Designing a minibinder against an Atribacteria phosphatase-domain protein

The target was a tyrosine specific protein phosphatases domain-containing protein from Atribacteria, and the sequence used may represent one domain of it.

Target sequence: MSACHKNPTVLFGKLYLCGLSGWEKLVEEGVEVLVPLDHLPGGVWELGFRGEIMYIPILDGYILPEDVLEHYVNVLIKRLEEGKRVGVFCIGGHGRTGYLAGALLYTWRDIKDPIAYLRENYCPYAVETNVQVEALMHYTGEPGLSKYLR

Starting binder, 70 residues: MSERAKEIMKEIENGVYFYESEDGKIKIYAFQMENGVYSSIVELPFYTRYNFADTAEEIAELVEEFLNEQ

Predicted structure:
């Protein structure tokens, strides 16, 4: 069976990143907040999930409006600071997952180059498109992220 | 538990709790599913939040917490 990022990566003990194929593992690991960015997985209640799903569909290769991104980042940081485990995933776990995780890491952990961090610690293909890089440049105010433009 | 949360809990137990904001941008449903699990759905312009819990009290408190943050 094809499985992109089916084993979640854990950052800072609380932030779980994967592709769609890893969503059941998030539940098995005790993640309390699921953040699907593409498909809402069916059957989460059949796996005994009790907790929160923040369903944010993003078109493949695209982004959220910046005010929506900022709102979601703040909500998710509140969950992380309450001690909750948060799992973010799209289909492949690369572009959209990296885009949201990059904004989170910048804001939550003051990581100035979240793309480098994600590419070194999660996935070398994190943040796939120029649109996503540009959005992170604008969101963070870090002009050095332009080096990731293709 | 606050009086607002108690009212929400009673509406869940009597059927479905429903809320819509004045501008129509927020809709909330809370109910017991046929399998016995309690759930809420918060519909927002760009995303949806779901919660799943074992009791109506838990769901009512989560709904009130969301409403208080608005």
């Amino acid at each position: 069976m094809s499985a992109c990022h089916k084993n979640p990566t854990v950052l800072f003990g609380k932030l779980y990143l994967c592709g769609l194929s890893g969503w059941e593992k998030l539940v098995e690991e005790g993640v309390e907040v699921l953040v699907p960015l593409d498909h809402l997985p069916g059957g989460v209640w059949e796996l005994g999930f009790r907790g929160e799903i923040m369903y944010i569909p993003i078109l493949d290769g695209y982004i959220l409006p910046e005010d929506v991104l900022e709102h979601y980042v703040n909500v998710l940081i509140k969950r992380l600071e309450e001690g909750k485990r948060v799992g973010v995933f799209c289909i492949g776990g690369h572009g959209r997952t990296g885009y949201l995780a990059g904004a989170l890491l910048y804001t939550w952990r003051d990581i100035k180059d979240p793309i480098a961090y994600l590419r070194e610690n999660y996935c070398p293909y994190a943040v796939e498109t120029n649109v996503q890089v540009e959005a992170l440049m604008h969101y963070t105010g870090e002009p050095g992220l332009s080096k990731y433009l293709r | 538990m606050s009086e607002r949360a108690k009212e929400i809990m009673k509406e869940i137990e009597n059927g479905v709790y429903f809320y819509e904001s004045e501008d129509g941008k927020i809709k909330i449903y809370a109910f017991q599913m046929e399998n016995g699990v309690y759930s809420s759905i918060v519909e927002l312009p760009f995303y949806t939040r779901y919660n799943f819990a074992d009791t109506a009290e838990e769901i009512a408190e989560l709904v009130e917490e969301f409403l208080n943050e608005q």

The target site centred on a strand running from Gly51 to Tyr55. Around it lay Trp45, the loop residues Phe49 and Arg50, a loop stretch from Ile56 to Pro65, and a helix bearing Val68, His71, Tyr72, Lys78 and Arg79. All structures and binding outcomes here were predicted from modelled complexes, and none was measured.

1. Val37Trp/Tyr47Phe made the starting design far less likely to bind, by the model. Binder Val37 had rested against target Arg50, while Tyr47, in a loop, had touched Ile56, His71 and Tyr72 and hydrogen-bonded to His71. The variant could not be placed reliably. Either the bulky indole or the missing hydroxyl may have been responsible.

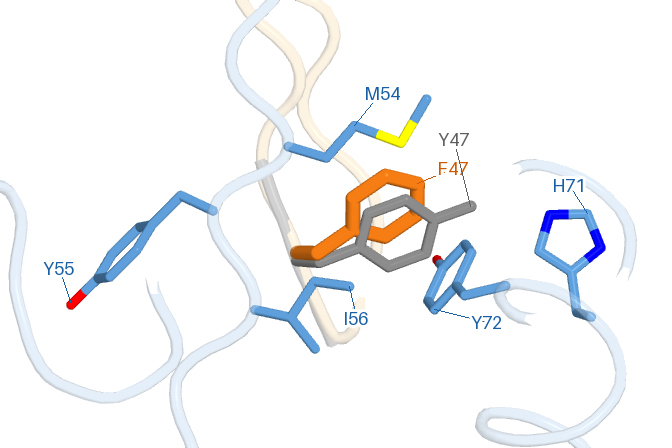
Tyr47Phe near target Ile56, His71 and Tyr72, with the old side chain gray, the new one orange and target residues blue. These views use one predicted model apiece and draw its polar contacts as dashes; the description keeps to bonds found in a majority of the models.

2. With Asn51Gln/Phe52Ser, the predicted likelihood of binding fell steeply and no dependable pose emerged. Both positions lay on the binder's fourth strand, where Asn51 had met target Glu52 and Phe52 had nestled among Trp45, Phe49, Arg50 and Ile53. Serine could hardly cover that largely nonpolar patch, although its effect was not separated from that of the glutamine.

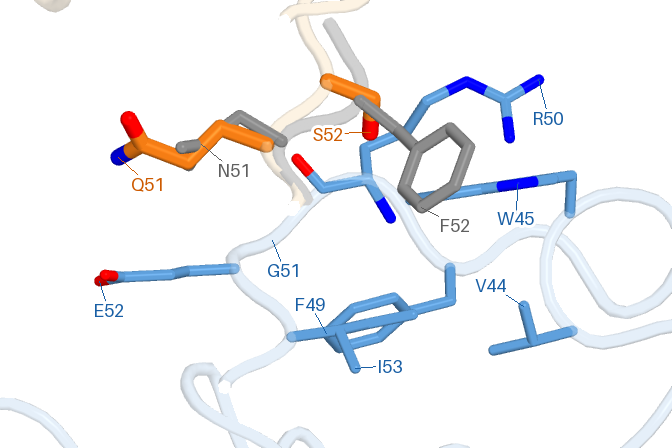
Asn51Gln/Phe52Ser beside target Trp45, Phe49, Glu52 and Ile53.

3. The model rated Tyr47Arg/Phe52Tyr much less likely to bind. Binder position 52 kept an aromatic ring, whereas position 47 exchanged one for a flexible, charged chain near target Ile56 and Tyr72. With the pose uncertain, neither edit could be singled out.

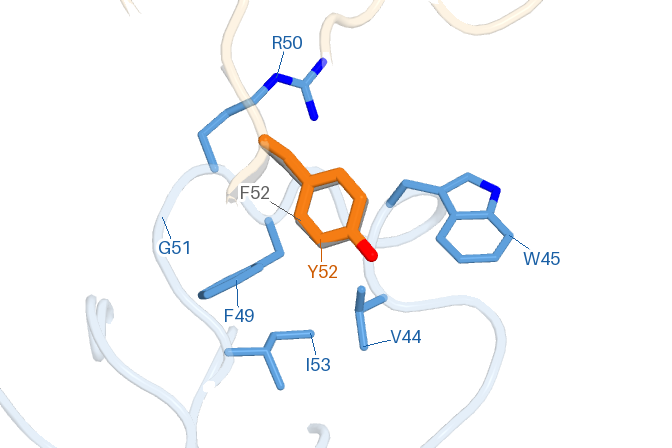
Phe52Tyr, overlaid on the earlier pose, near target Trp45, Phe49 and Ile53.

4. Phe52Pro/Asp54Glu also left binding far less likely in the model, with no trustworthy placement. Binder Phe52 had formed a backbone hydrogen bond with target Gly51, and Asp54, in the following loop, a salt bridge with Arg50. Proline lacks an amide hydrogen and suits strands poorly, so it plausibly disturbed the pairing, while the longer acid may have misplaced its charge.

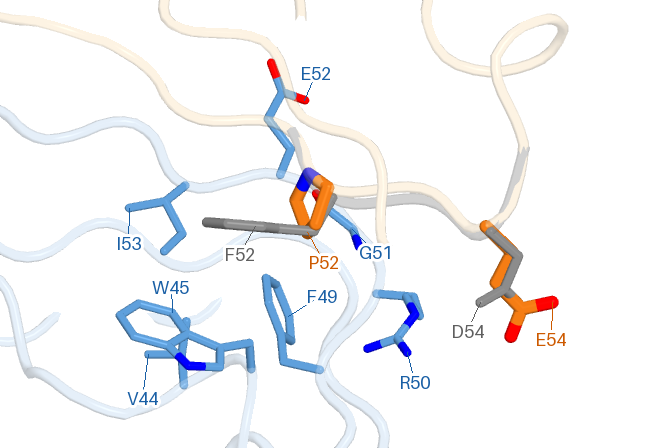
Phe52Pro/Asp54Glu, overlaid on the earlier pose, near target Trp45, Arg50 and Gly51.

5. Thr48Asn alone lowered the predicted chance of binding. The backbone hydrogen bond from this binder strand position to target Tyr55 survived, so the contacts did not explain the decline. Asparagine's weaker preference for strands was one possible cause.

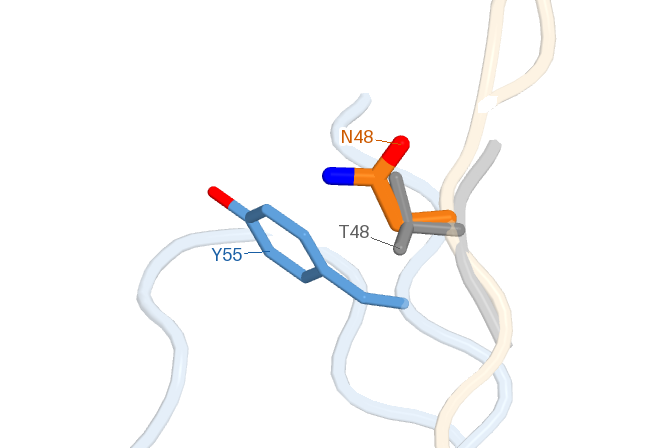
Thr48Asn beside target Tyr55.

6. Arg49Glu/Ala53Phe was, by the model, far less likely to bind. On the binder's fourth strand, Arg49 had sat near the like charge of target Arg79, and Ala53 had only grazed Arg50. An acid might have relieved that repulsion, but it also stood to meet target Glu52, and phenylalanine added considerable bulk. No credible pose was available to distinguish these effects.

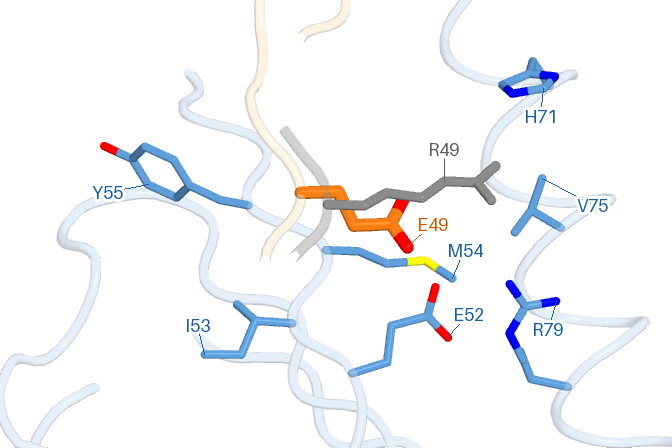
Arg49Glu, overlaid on the earlier pose, near target Glu52, Met54 and Arg79.

7. Tyr50Ile/Asn51Gly made modelled binding far more likely, and the variant became the current lead. Binder Ile50 kept the backbone hydrogen bond to target Ile53 but gave up tyrosine's packing on Leu40 and Ile53, and Gly51 only brushed the target strand. Nearby, binder Thr48 gained contact with Tyr55 and Arg49 with Met54. Tyr47 left His71 for Val68, which Phe46 ceased to touch. The smaller side chains may together have let the paired strands settle more favorably.

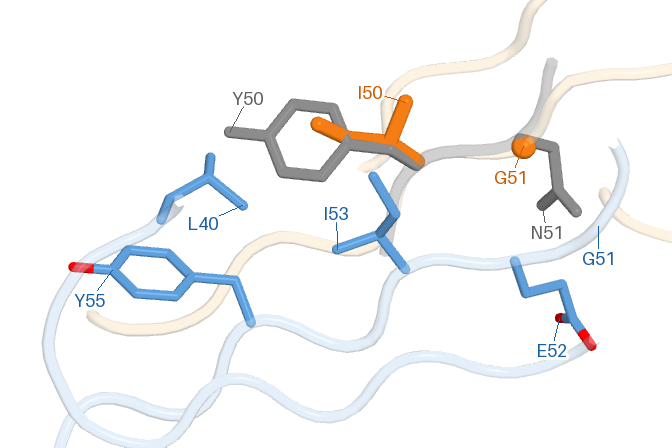
Tyr50Ile/Asn51Gly near target Leu40, Glu52 and Ile53.

8. Gly51Met/Phe52Leu was judged by the model much less likely to bind than the current lead. Methionine scarcely reached the target, and leucine kept Trp45 and the backbone bond to target Gly51 but exchanged contact with Phe49 for Arg50. Among other shifts, binder Arg49 lost Met54 and Leu62 lost Glu52. Filling the space at the glycine, removing the ring, or both may have unsettled the fit.

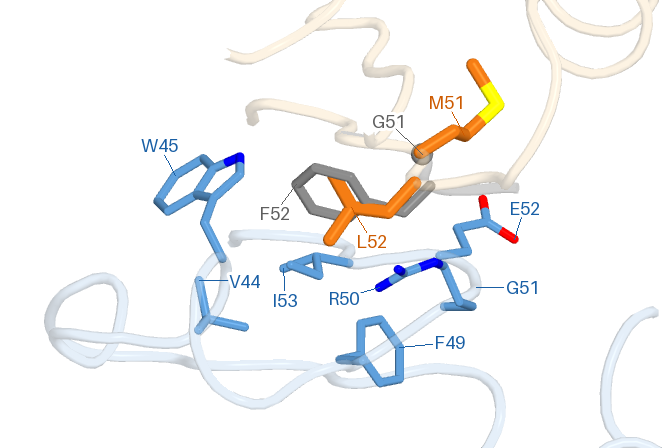
Gly51Met/Phe52Leu near target Trp45, Phe49, Arg50 and Gly51.

9. After Thr48Ile/Gly51Leu, binding was predicted to be far less likely, and the pose became unreliable. Binder Thr48 had both hydrogen-bonded to and leaned on target Tyr55. Isoleucine retained its branched shape but not its hydroxyl. As in round 8, a large side chain had replaced the binder's glycine, which suggested, without isolating the cause, that there was little room there.

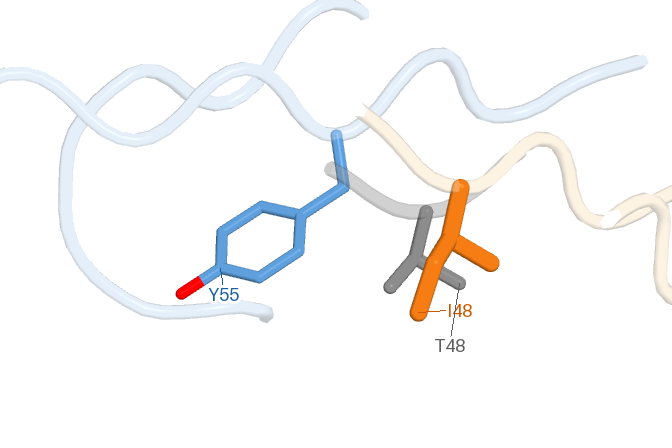
Thr48Ile beside target Tyr55.

10. Phe52Tyr on its own raised the modelled likelihood of binding and was carried forward. In the current lead, phenylalanine had touched target Trp45 and Phe49. Tyrosine reached Arg50 and Ile53 as well, while preserving the backbone bond to Gly51. Broader coverage was the probable benefit, since the hydroxyl showed no hydrogen bond of its own. This cast suspicion on Tyr47Arg in round 3, although the surrounding sequence had since changed.

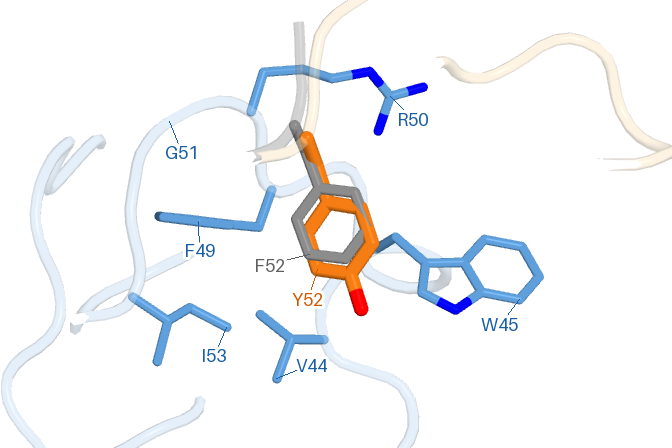
Phe52Tyr among target Trp45, Phe49, Arg50 and Ile53.

11. Ile50Val/Tyr52Phe sharply reduced the likelihood of binding, by the model. Both backbone bonds persisted, but the binder's ring no longer touched target Arg50. Undoing the previous gain probably contributed, and the shorter valine may have added to the cost in a way the contacts did not reveal.

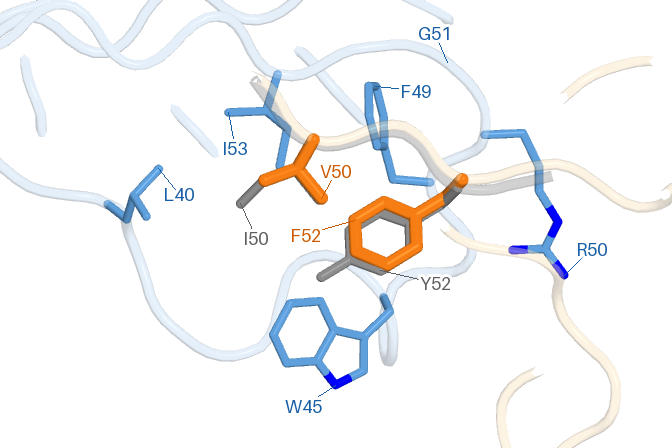
Ile50Val/Tyr52Phe near target Trp45, Phe49, Arg50 and Ile53.

12. Glu69Tyr left the design about as likely to bind, in the model, and was not adopted. Glu69, on the binder's second helix, had formed a salt bridge with target Arg79 in the current lead, whereas tyrosine merely skimmed Lys78. That bridge therefore seemed dispensable.

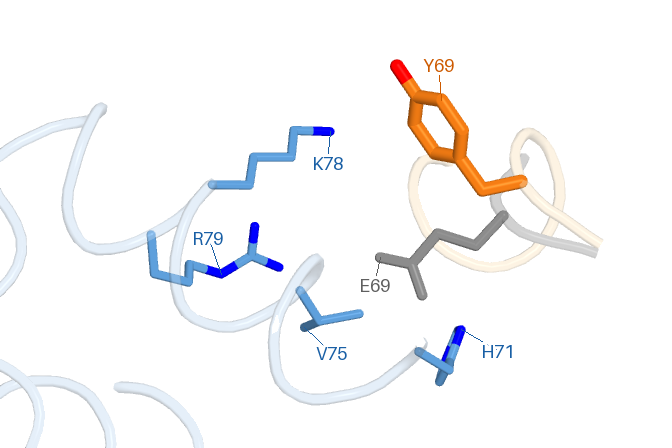
Glu69Tyr near target Lys78 and Arg79.

13. The model found Met33Phe/Glu65Gln less likely to bind. Met33, on the binder's second strand, had lain against target Trp45, but phenylalanine held no consistent contact. On the second helix, Gln65 still touched Arg79 and escaped repulsion from Glu52 and Glu82, but forfeited salt bridges to Lys78 and Arg79. Binder Glu69 gained contact with Val75. The losses apparently outweighed the gains, though neither edit was tested alone.

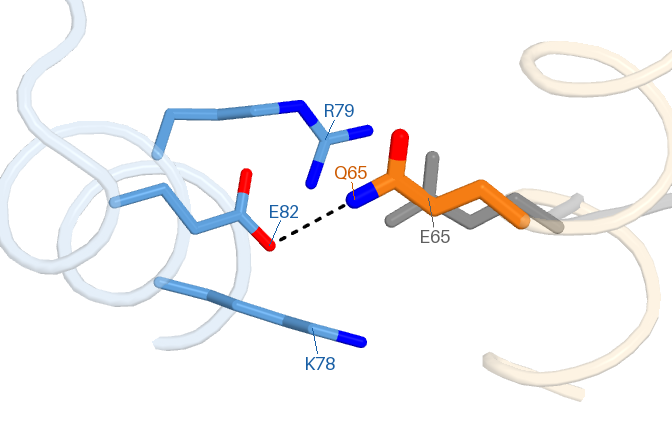
Glu65Gln near target Lys78, Arg79 and Glu82.

14. Phe46Tyr/Tyr47Thr increased the predicted likelihood of binding, and both loop edits entered the current lead. Binder Phe46 had only glanced off target Pro57, whereas tyrosine hydrogen-bonded to that residue's backbone and lay across Leu64, Pro65 and Val68. Thr47 kept Ile56, released Val68, and both touched and hydrogen-bonded to Tyr72. The smaller threonine may have made room for its neighbor's ring, letting the pair combine nonpolar packing with directed polar bonds.

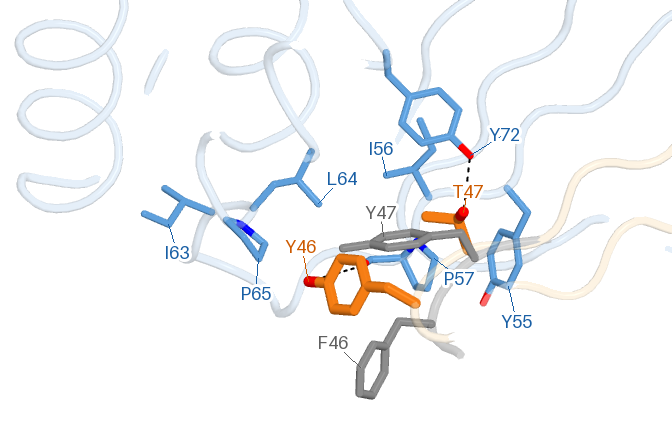
Phe46Tyr/Tyr47Thr near target Ile56, Pro57, Leu64, Pro65 and Tyr72.

15. With Asp54Glu/Leu62Ile, the design was far less likely to bind, by the model, and lacked a dependable pose. Binder Asp54 had packed against and formed a salt bridge with target Arg50, and Leu62, on the second helix, had touched Glu52. Both edits conserved chemistry but altered shape. As in round 4, the longer acid accompanied a loss without being isolated as its cause.

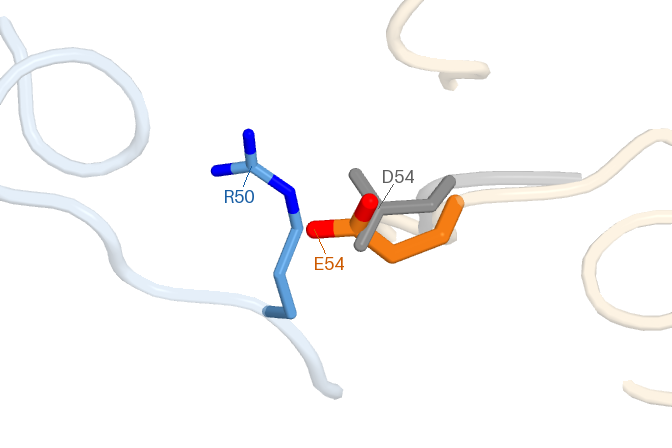
Asp54Glu, overlaid on the earlier pose, beside target Arg50.

16. Ile50Leu by itself made predicted binding much less likely, and the binder could no longer be positioned with confidence. Ile50 had engaged the target through its backbone bond to Ile53, so the contacts offered little explanation. The exact shape of the side chain may have mattered for seating the binder's strand.

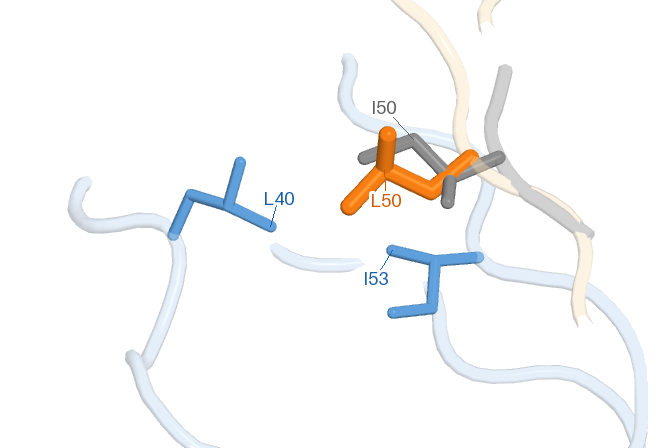
Ile50Leu, overlaid on the earlier pose, near target Leu40 and Ile53.

17. Glu69Met brought a large drop in the modelled likelihood of binding. The salt bridge to target Arg79 disappeared, methionine found no stable partner, and the pose shifted, separating binder Asn35 from Trp45 and Tyr46 from Leu64. Because tyrosine had removed the same bridge without penalty in round 12, the displacement was a likelier explanation than the lost charge alone, though its cause was unclear.

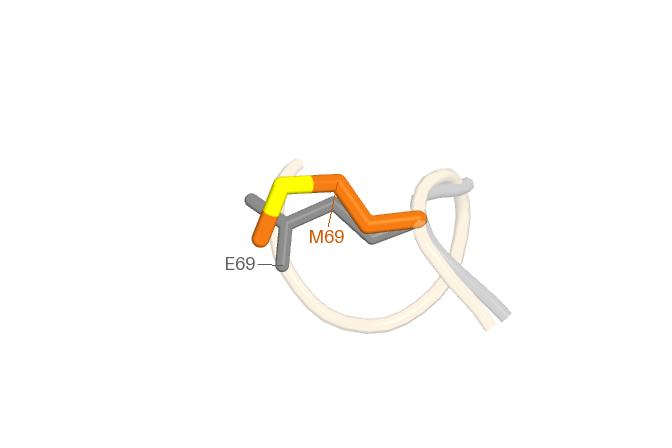
Glu69Met, with the old binder overlaid on the new pose and no target residue near enough to draw.

The best design overall came from round 14 and carried Phe46Tyr/Tyr47Thr/Tyr50Ile/Asn51Gly/Phe52Tyr. By the model, it was far more likely to bind than the starting design, and its interface was predicted with confidence.

Final sequence: MSERAKEIMKEIENGVYFYESEDGKIKIYAFQMENGVYSSIVELPYTTRIGYADTAEEIAELVEEFLNEQ

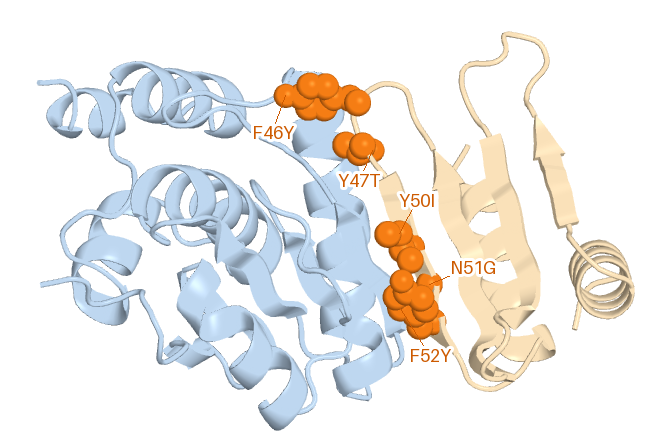
The whole final complex, with the target pale blue, the binder pale orange and side chains that differ from the start as orange spheres.

For this target, the predictions favored a binder strand whose positions 48, 50 and 52 paired through the backbone with target Tyr55, Ile53 and Gly51. They preferred threonine at 48, isoleucine followed by glycine at 50 and 51, and tyrosine at 52 to cover the patch around target Trp45 and Phe49. In the preceding loop, they favored Tyr46 with Thr47, whose hydroxyls could reach the target's Pro57 backbone and Tyr72. Around this core, the best design kept Met33 against target Trp45, Asp54 facing Arg50, and Glu65 facing Lys78 and Arg79.

The predictions argued most directly against asparagine at binder position 48, leucine at 50 and methionine at 69, although tyrosine was tolerated at 69. Evidence from paired edits also discouraged large side chains at 51, nonaromatic residues at 52 and a longer acid at 54.